Designing an antibody Fv against a bacterial transposase

The site on this bacterial transposase poses a problem of mixed chemistry. Its helices and loops set acidic side chains beside hydrophobic ones, and burying a charge costs energy even as burying nonpolar surface repays it.

Target: MAKRNSKTAAQQCRYYEVDNIFVYMVETYINGNFETFRRLYHELNKDARRDFMDFLLSEVEPTYWREILKQII

Starting antibody: VH: QVQLVQSGAEVKKPGASVKVSCKASGYTHSFYYVNWVRQAPRQGLEWMGMILVGSGNTRYAQKFKDRVTMTRDTSTSTVYMELSSLRSEDTAVYYCARHTPNSVIIVPAGYWGQGTLVTVSS VL: DIVMTQTPLSLSVTPGQPASISCRSSESLLNPFGLTKLYWYLHKPGQPPQLLIYLASNRASGVPDRFSGSGSGTDFTLKISRVEAEDVGVYYCMQSLSEPYTFGGGTKVEIK

Co-folded model of the target and the binder:
Amino acid sequence: MAKRNSKTAAQQCRYYEVDNIFVYMVETYINGNFETFRRLYHELNKDARRDFMDFLLSEVEPTYWREILKQII
Amino acid sequence: QVQLVQSGAEVKKPGASVKVSCKASGYTHSFYYVNWVRQAPRQGLEWMGMILVGSGNTRYAQKFKDRVTMTRDTSTSTVYMELSSLRSEDTAVYYCARHTPNSVIIVPAGYWGQGTLVTVSS
Amino acid sequence: DIVMTQTPLSLSVTPGQPASISCRSSESLLNPFGLTKLYWYLHKPGQPPQLLIYLASNRASGVPDRFSGSGSGTDFTLKISRVEAEDVGVYYCMQSLSEPYTFGGGTKVEIK
């Protein structure tokens, strides 16, 4: 299990070599890679997880909200 | 399949009001904005405002704030834009536009209705 | 209000040749989540506007790969690698970073 609550969004972007970690997380979910999505979320620190929630509610189409949230609750 | 179907063309006199409808079909929830954008002849595109269908909350461009009213009827999945105190300068094609269907990331004005020509003439 | 400035105002292109359209915003379009709130539309005569590019660089579904968007901050470019007859129309950039949402003045693309 990767270390929980350990990374900022910027640190994850560098580690996974992506431009935007929140977009990457949502794409990972959409591609059916649910375990990777959960790992990415739980590696984020509290502030970054809060930022991901704000991102989800402001930038992601609402029909996906319930299903994405089920993966992390 | 999601569709935005607008009401037909209208001819109005200065000082009157016009109410354009935009009916959404094929959508399963109401948590989205519908934008209204117009284009006068030989002019560019101009954003007028938007309405969140589920709540009825509206955001208006300052230019139109005193003359525009956007409403919705959730039972029919229809939004309305009413523009009052019409002037000849309000002659334009009026479009409703919303989030791109089946897109994960919200894209405002990603899908557009067919447009409604409103002509204001004496 | 964020002002969107497009250049050129019009462009006459030989079929099969590239075209490039510039859009400049009066302030950065980067939002707090790292998304650049910049969109490109094509408005063909008799049709509603059609989304081409979202978030500066992503092609919308069904848009040919000869269209590409690039740029960040305040400077953006739409490129058409090989212009075809069906590409004729007026191209607009739009920002959704802040209200009111604003469009560029448009760039008319014609075939010569």

All structures and binding effects described here are computed, and however reasonable they look, none has been measured. Binder residues carry HC for heavy chain or LC for light chain, and unprefixed residues belong to the target. Numbering runs sequentially along each chain and follows no antibody scheme. Each variant is made from, and compared with, the best design so far.

Problem: In CDR-H3, HC I105 only grazes target F55, E59 and V60. What does HC I105N do?

Solution: The mutation is predicted to be very harmful, and isoleucine stays. No reliable binding pose emerges. Such light contacts hardly explain the loss, but a polar amide may sit poorly beside F55 and V60 or unsettle the loop.

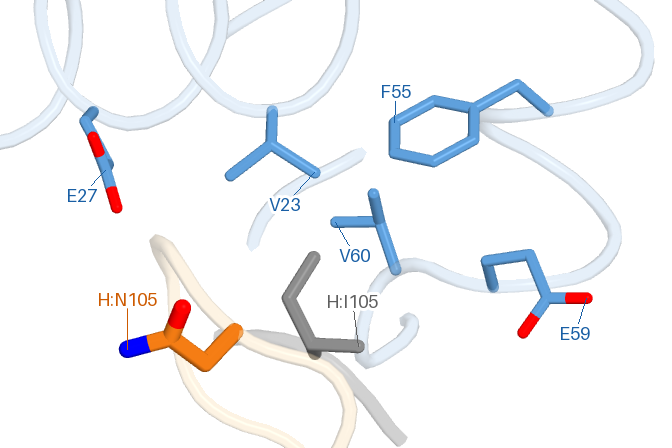
HC I105N laid onto the earlier pose, with the old side chain gray, the new one orange, and target residues including F55, E59 and V60 blue. Each close-up shows one of several predicted models, with close polar atoms joined by dashes; the description keeps to bonds found in a majority of the models.

Problem: HC V104 rests against V26, I30 and Y64, and shares a backbone hydrogen bond with E61. How does the longer side chain of HC V104M fare?

Solution: It is computed to be neutral and is not kept. Methionine retains these contacts and also reaches Y29, V60 and I68. The cost of ordering a flexible chain may cancel the extra burial.

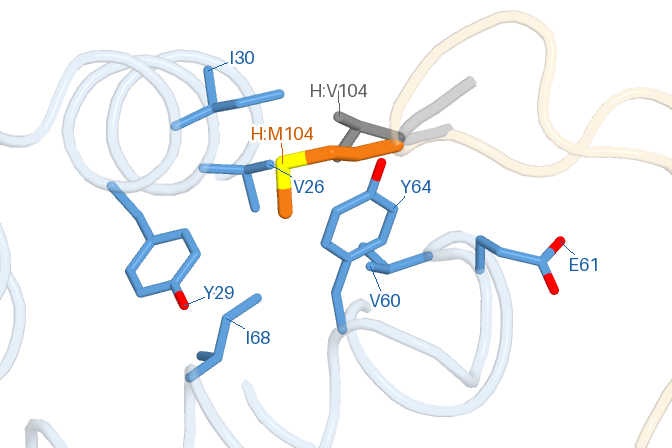
HC V104M among target V26, Y29, I30, V60, Y64 and I68.

Problem: HC V104F puts an aromatic ring where valine meets V26, I30 and Y64. What follows?

Solution: The change is computed to be favorable, giving a new best design so far. Phenylalanine keeps valine's contacts and adds E27 and V60. Elsewhere, HC P101 meets E61, while HC H29 leaves T63 and HC H99 leaves E61. A broad, rigid ring probably covers this hydrophobic patch with little loss of freedom.

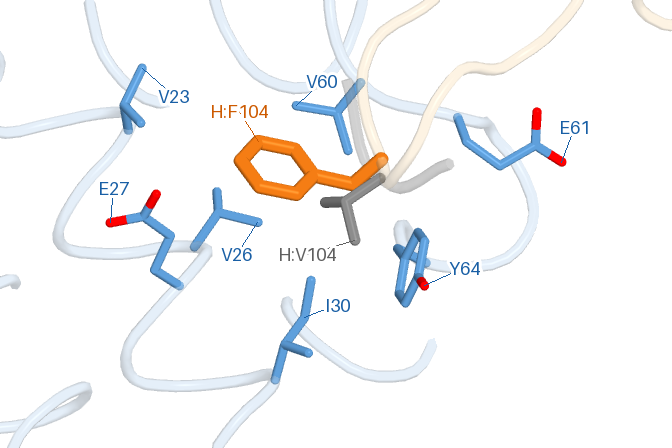
HC V104F with target V26, E27, I30, V60 and Y64.

Problem: In CDR-L1, LC K37 forms a salt bridge with E59. What is the effect of LC K37Y?

Solution: This variant is computed to be strongly unfavorable and is dropped. It cannot be placed on the target with confidence. Tyrosine likely leaves E59 without its countercharge, and the ring may crowd the site.

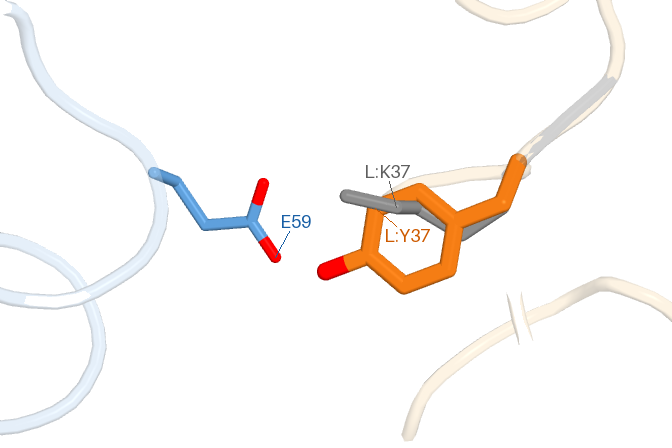
LC K37Y laid onto the earlier pose, beside target E59.

Problem: LC F33 lies against F22, D54, F55 and E59 and has a backbone hydrogen bond to N20, while LC K37 pairs with E59. How does LC F33I/K37H compare?

Solution: The pair is predicted to be very harmful, so neither mutation is kept. The binding pose becomes uncertain. Isoleucine lacks the flat aromatic face and histidine is mostly uncharged, so either or both could be responsible.

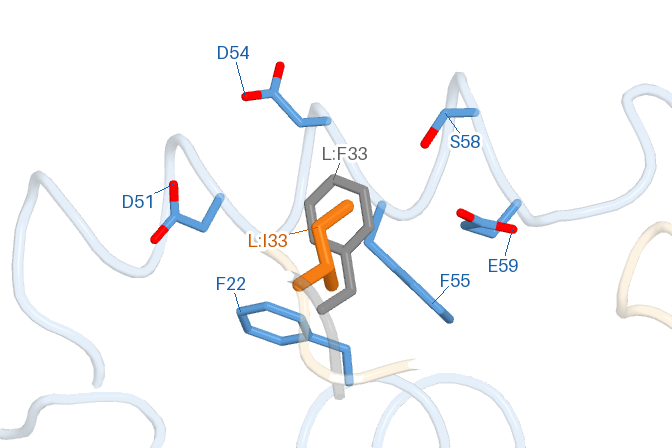
LC F33I with target F22, D54, F55 and E59.

Problem: HC Y32 hydrogen bonds to E61, and LC L35 touches F55 and E59. What happens with HC Y32F/LC L35E?

Solution: The combination is computed to be strongly unfavorable and is set aside. No dependable pose is found. Phenylalanine removes the hydroxyl that serves E61, and glutamate probably repels E59, but their shares of the loss cannot be separated.

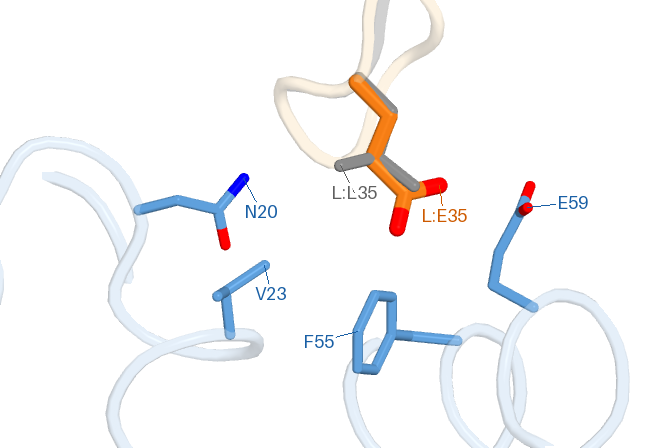
LC L35E laid onto the earlier pose, near target N20, V23, F55 and E59.

Problem: LC N31 makes a hydrogen bond to E59. What comes of LC N31Y?

Solution: It is predicted to be harmful, and asparagine remains. Tyrosine only brushes E59, and LC F33 trades its contact with E59 for one with D51. The ring seems too long to place its hydroxyl where the compact amide bonds.

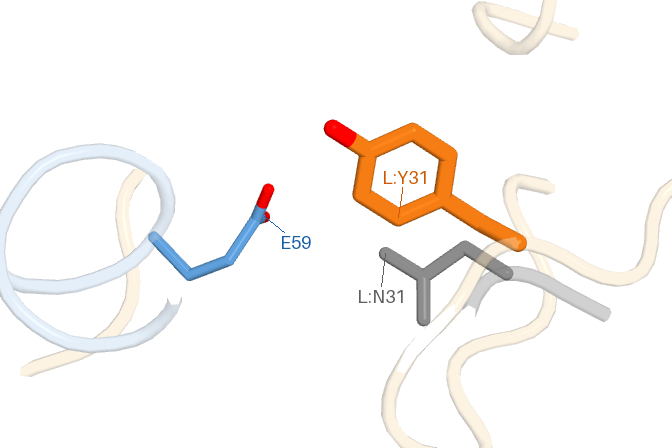
LC N31Y beside target E59.

Problem: HC F104 covers V26, E27, I30, V60 and Y64. How does HC F104L, a branched aliphatic replacement, perform?

Solution: Leucine is computed to be unfavorable, so phenylalanine stays. The backbone bond to E61 survives and HC H29 regains T63, but the side chain no longer reaches E27 or V60. Taken with valine and methionine, this suggests that the ring's shape matters beyond simple hydrophobicity.

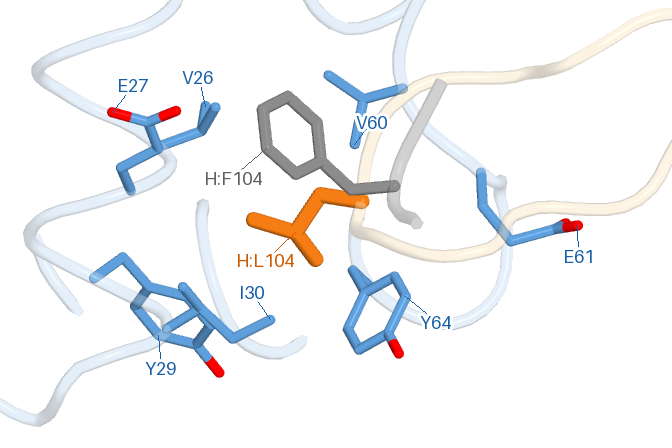
HC F104L with target V26, E27, I30, V60 and Y64.

Problem: In CDR-H1, HC F31 leans on P62. What does the small, acidic side chain of HC F31D do there?

Solution: The mutation is predicted to be helpful and is carried forward. Aspartate still touches P62, and its backbone now hydrogen bonds to the backbone of T63. HC H29 also meets T63 and HC S30 hydrogen bonds to it, while HC P101 loses E61 and HC F104 loses V60. The smaller residue probably lets the loop settle closer, with no evident role for its charge.

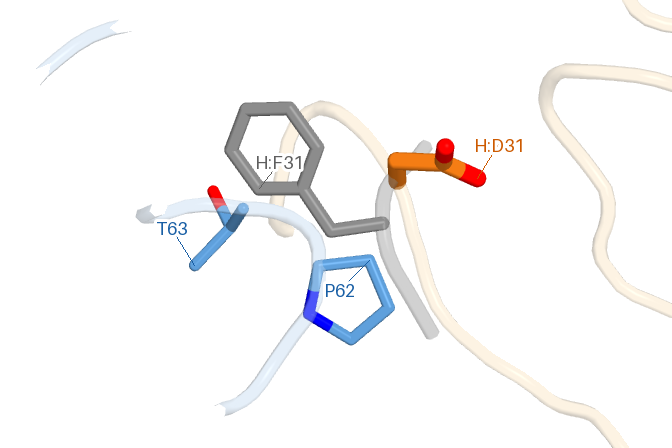
HC F31D near target P62 and T63, with the old binder laid onto the new pose.

Problem: LC P32 has no consistent contact with the target. What is the result of LC P32R?

Solution: Arginine is computed to be favorable and joins the best design so far. It forms salt bridges with D51 and D54. These lie about a helical turn apart, a spacing that likely suits a guanidinium group on a long arm.

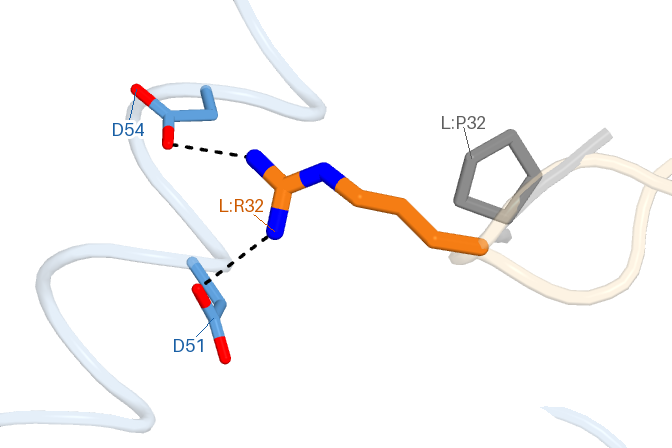
LC P32R with target D51 and D54.

Problem: HC S30 hydrogen bonds to T63. How does HC S30D fare?

Solution: The swap is predicted to be harmless but brings no gain, so serine stays. Aspartate also hydrogen bonds to T63, which suggests that either small polar residue can do the job.

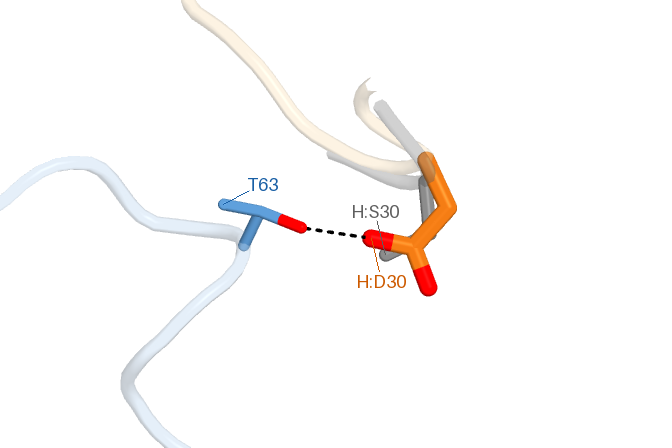
HC S30D beside target T63.

Problem: In the best design so far, HC H99 touches and hydrogen bonds to E61, while HC T100 makes no lasting target contact. What does HC H99N/T100L do?

Solution: Together the mutations are predicted to be helpful, and both are kept. HC N99 engages E61 as histidine does, and HC L100 just grazes it. HC H29 loses its contact with T63, HC S30 a hydrogen bond to T63, and HC I105 its packing against F55. The contacts do not explain the gain, and neither mutation can be credited alone.

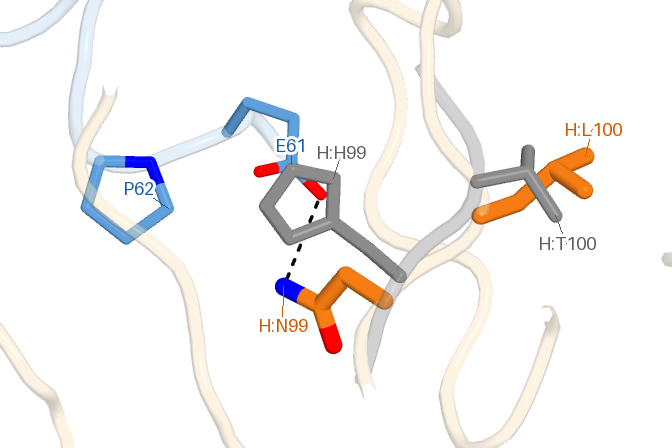
HC H99N/T100L near target E61 and P62.

Problem: HC S103 lightly touches E61, and HC I105 skims V23, F55, E59 and E61. What follows from HC S103A/I105L?

Solution: This variant is computed to be neutral and is not adopted. The light contacts persist, with alanine also brushing Y64 and leucine V60. Given the earlier asparagine result, HC position 105 may need nonpolar character more than an exact shape.

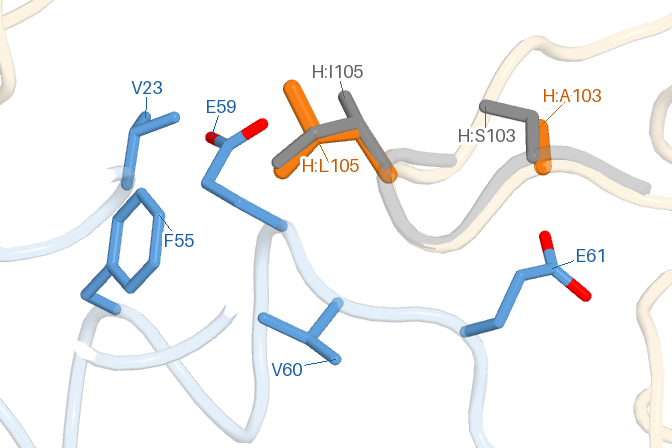
HC S103A/I105L with target V23, F55, E59, V60 and E61.

Problem: LC K37 still holds its salt bridge with E59. How does the small, neutral amide of LC K37N compare?

Solution: It is computed to be unfavorable, and lysine is retained. Asparagine scarcely reaches E59 and the salt bridge is gone. Since small and bulky neutral replacements both fall short, lysine's charge and reach are probably what count.

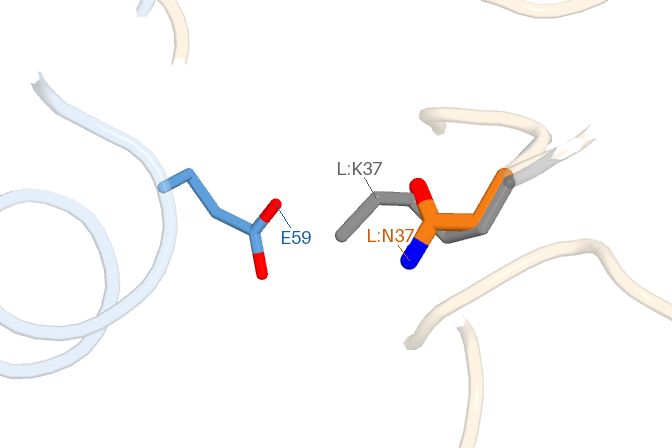
LC K37N beside target E59.

Problem: HC L100 makes only glancing contact with E61. What does a positive charge do here, in HC L100K?

Solution: The mutation is predicted to be harmless, with no advantage, so leucine stays. Lysine likewise just grazes E61 and forms no salt bridge, perhaps because the side chain points away from the carboxylate.

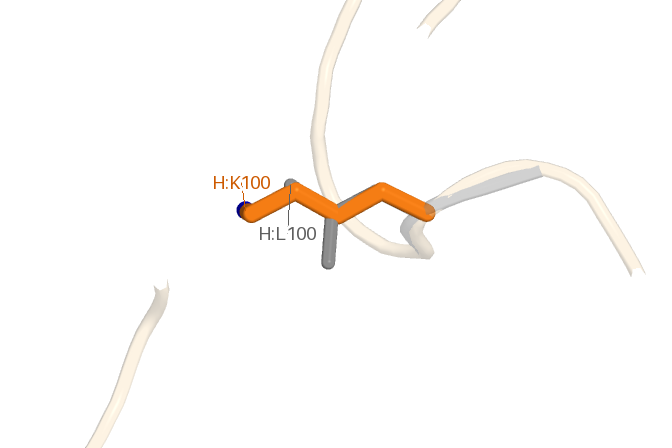
HC L100K, with no target residue near enough to be drawn.

The best design overall carries HC F31D/H99N/T100L/V104F and LC P32R. It is computed to be far more favorable than the start, and its interface is modelled with confidence.

Final antibody: VH: QVQLVQSGAEVKKPGASVKVSCKASGYTHSDYYVNWVRQAPRQGLEWMGMILVGSGNTRYAQKFKDRVTMTRDTSTSTVYMELSSLRSEDTAVYYCARNLPNSFIIVPAGYWGQGTLVTVSS VL: DIVMTQTPLSLSVTPGQPASISCRSSESLLNRFGLTKLYWYLHKPGQPPQLLIYLASNRASGVPDRFSGSGSGTDFTLKISRVEAEDVGVYYCMQSLSEPYTFGGGTKVEIK

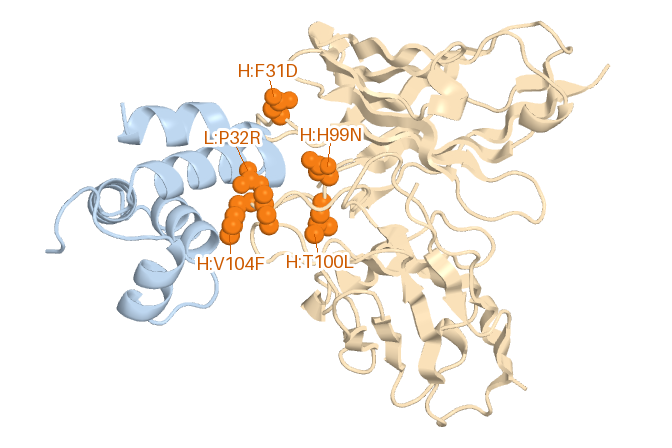
The whole final complex, with the target pale blue, the binder pale orange, and side chains that differ from the start as orange spheres.

The predictions favor a binder that gives this target's acids well-placed partners. LC K37 supplies a positive charge and LC N31 a compact hydrogen bond donor for E59, while LC R32 spans D51 and D54. HC N99 offers a polar partner to E61, though its benefit is seen only together with HC L100.

For the nonpolar surface, they favor an aromatic ring at HC 104 over V26, I30 and Y64, and an aliphatic residue at HC 105. The favored design also keeps LC F33 against F22 and F55, LC L35 beside E59, and HC Y33 and HC L52 around P62. Backbone hydrogen bonds tie HC I106 to E59, HC F104 to E61, and the small HC D31 to T63.

The predictions argue against removing the charge at LC 37, putting a bulky ring at LC 31, making HC 105 polar, or giving up the ring at HC 104. An acid at LC 35, loss of the ring at LC 33 and loss of the hydroxyl at HC 32 are also suspect, although each is tested only alongside another mutation.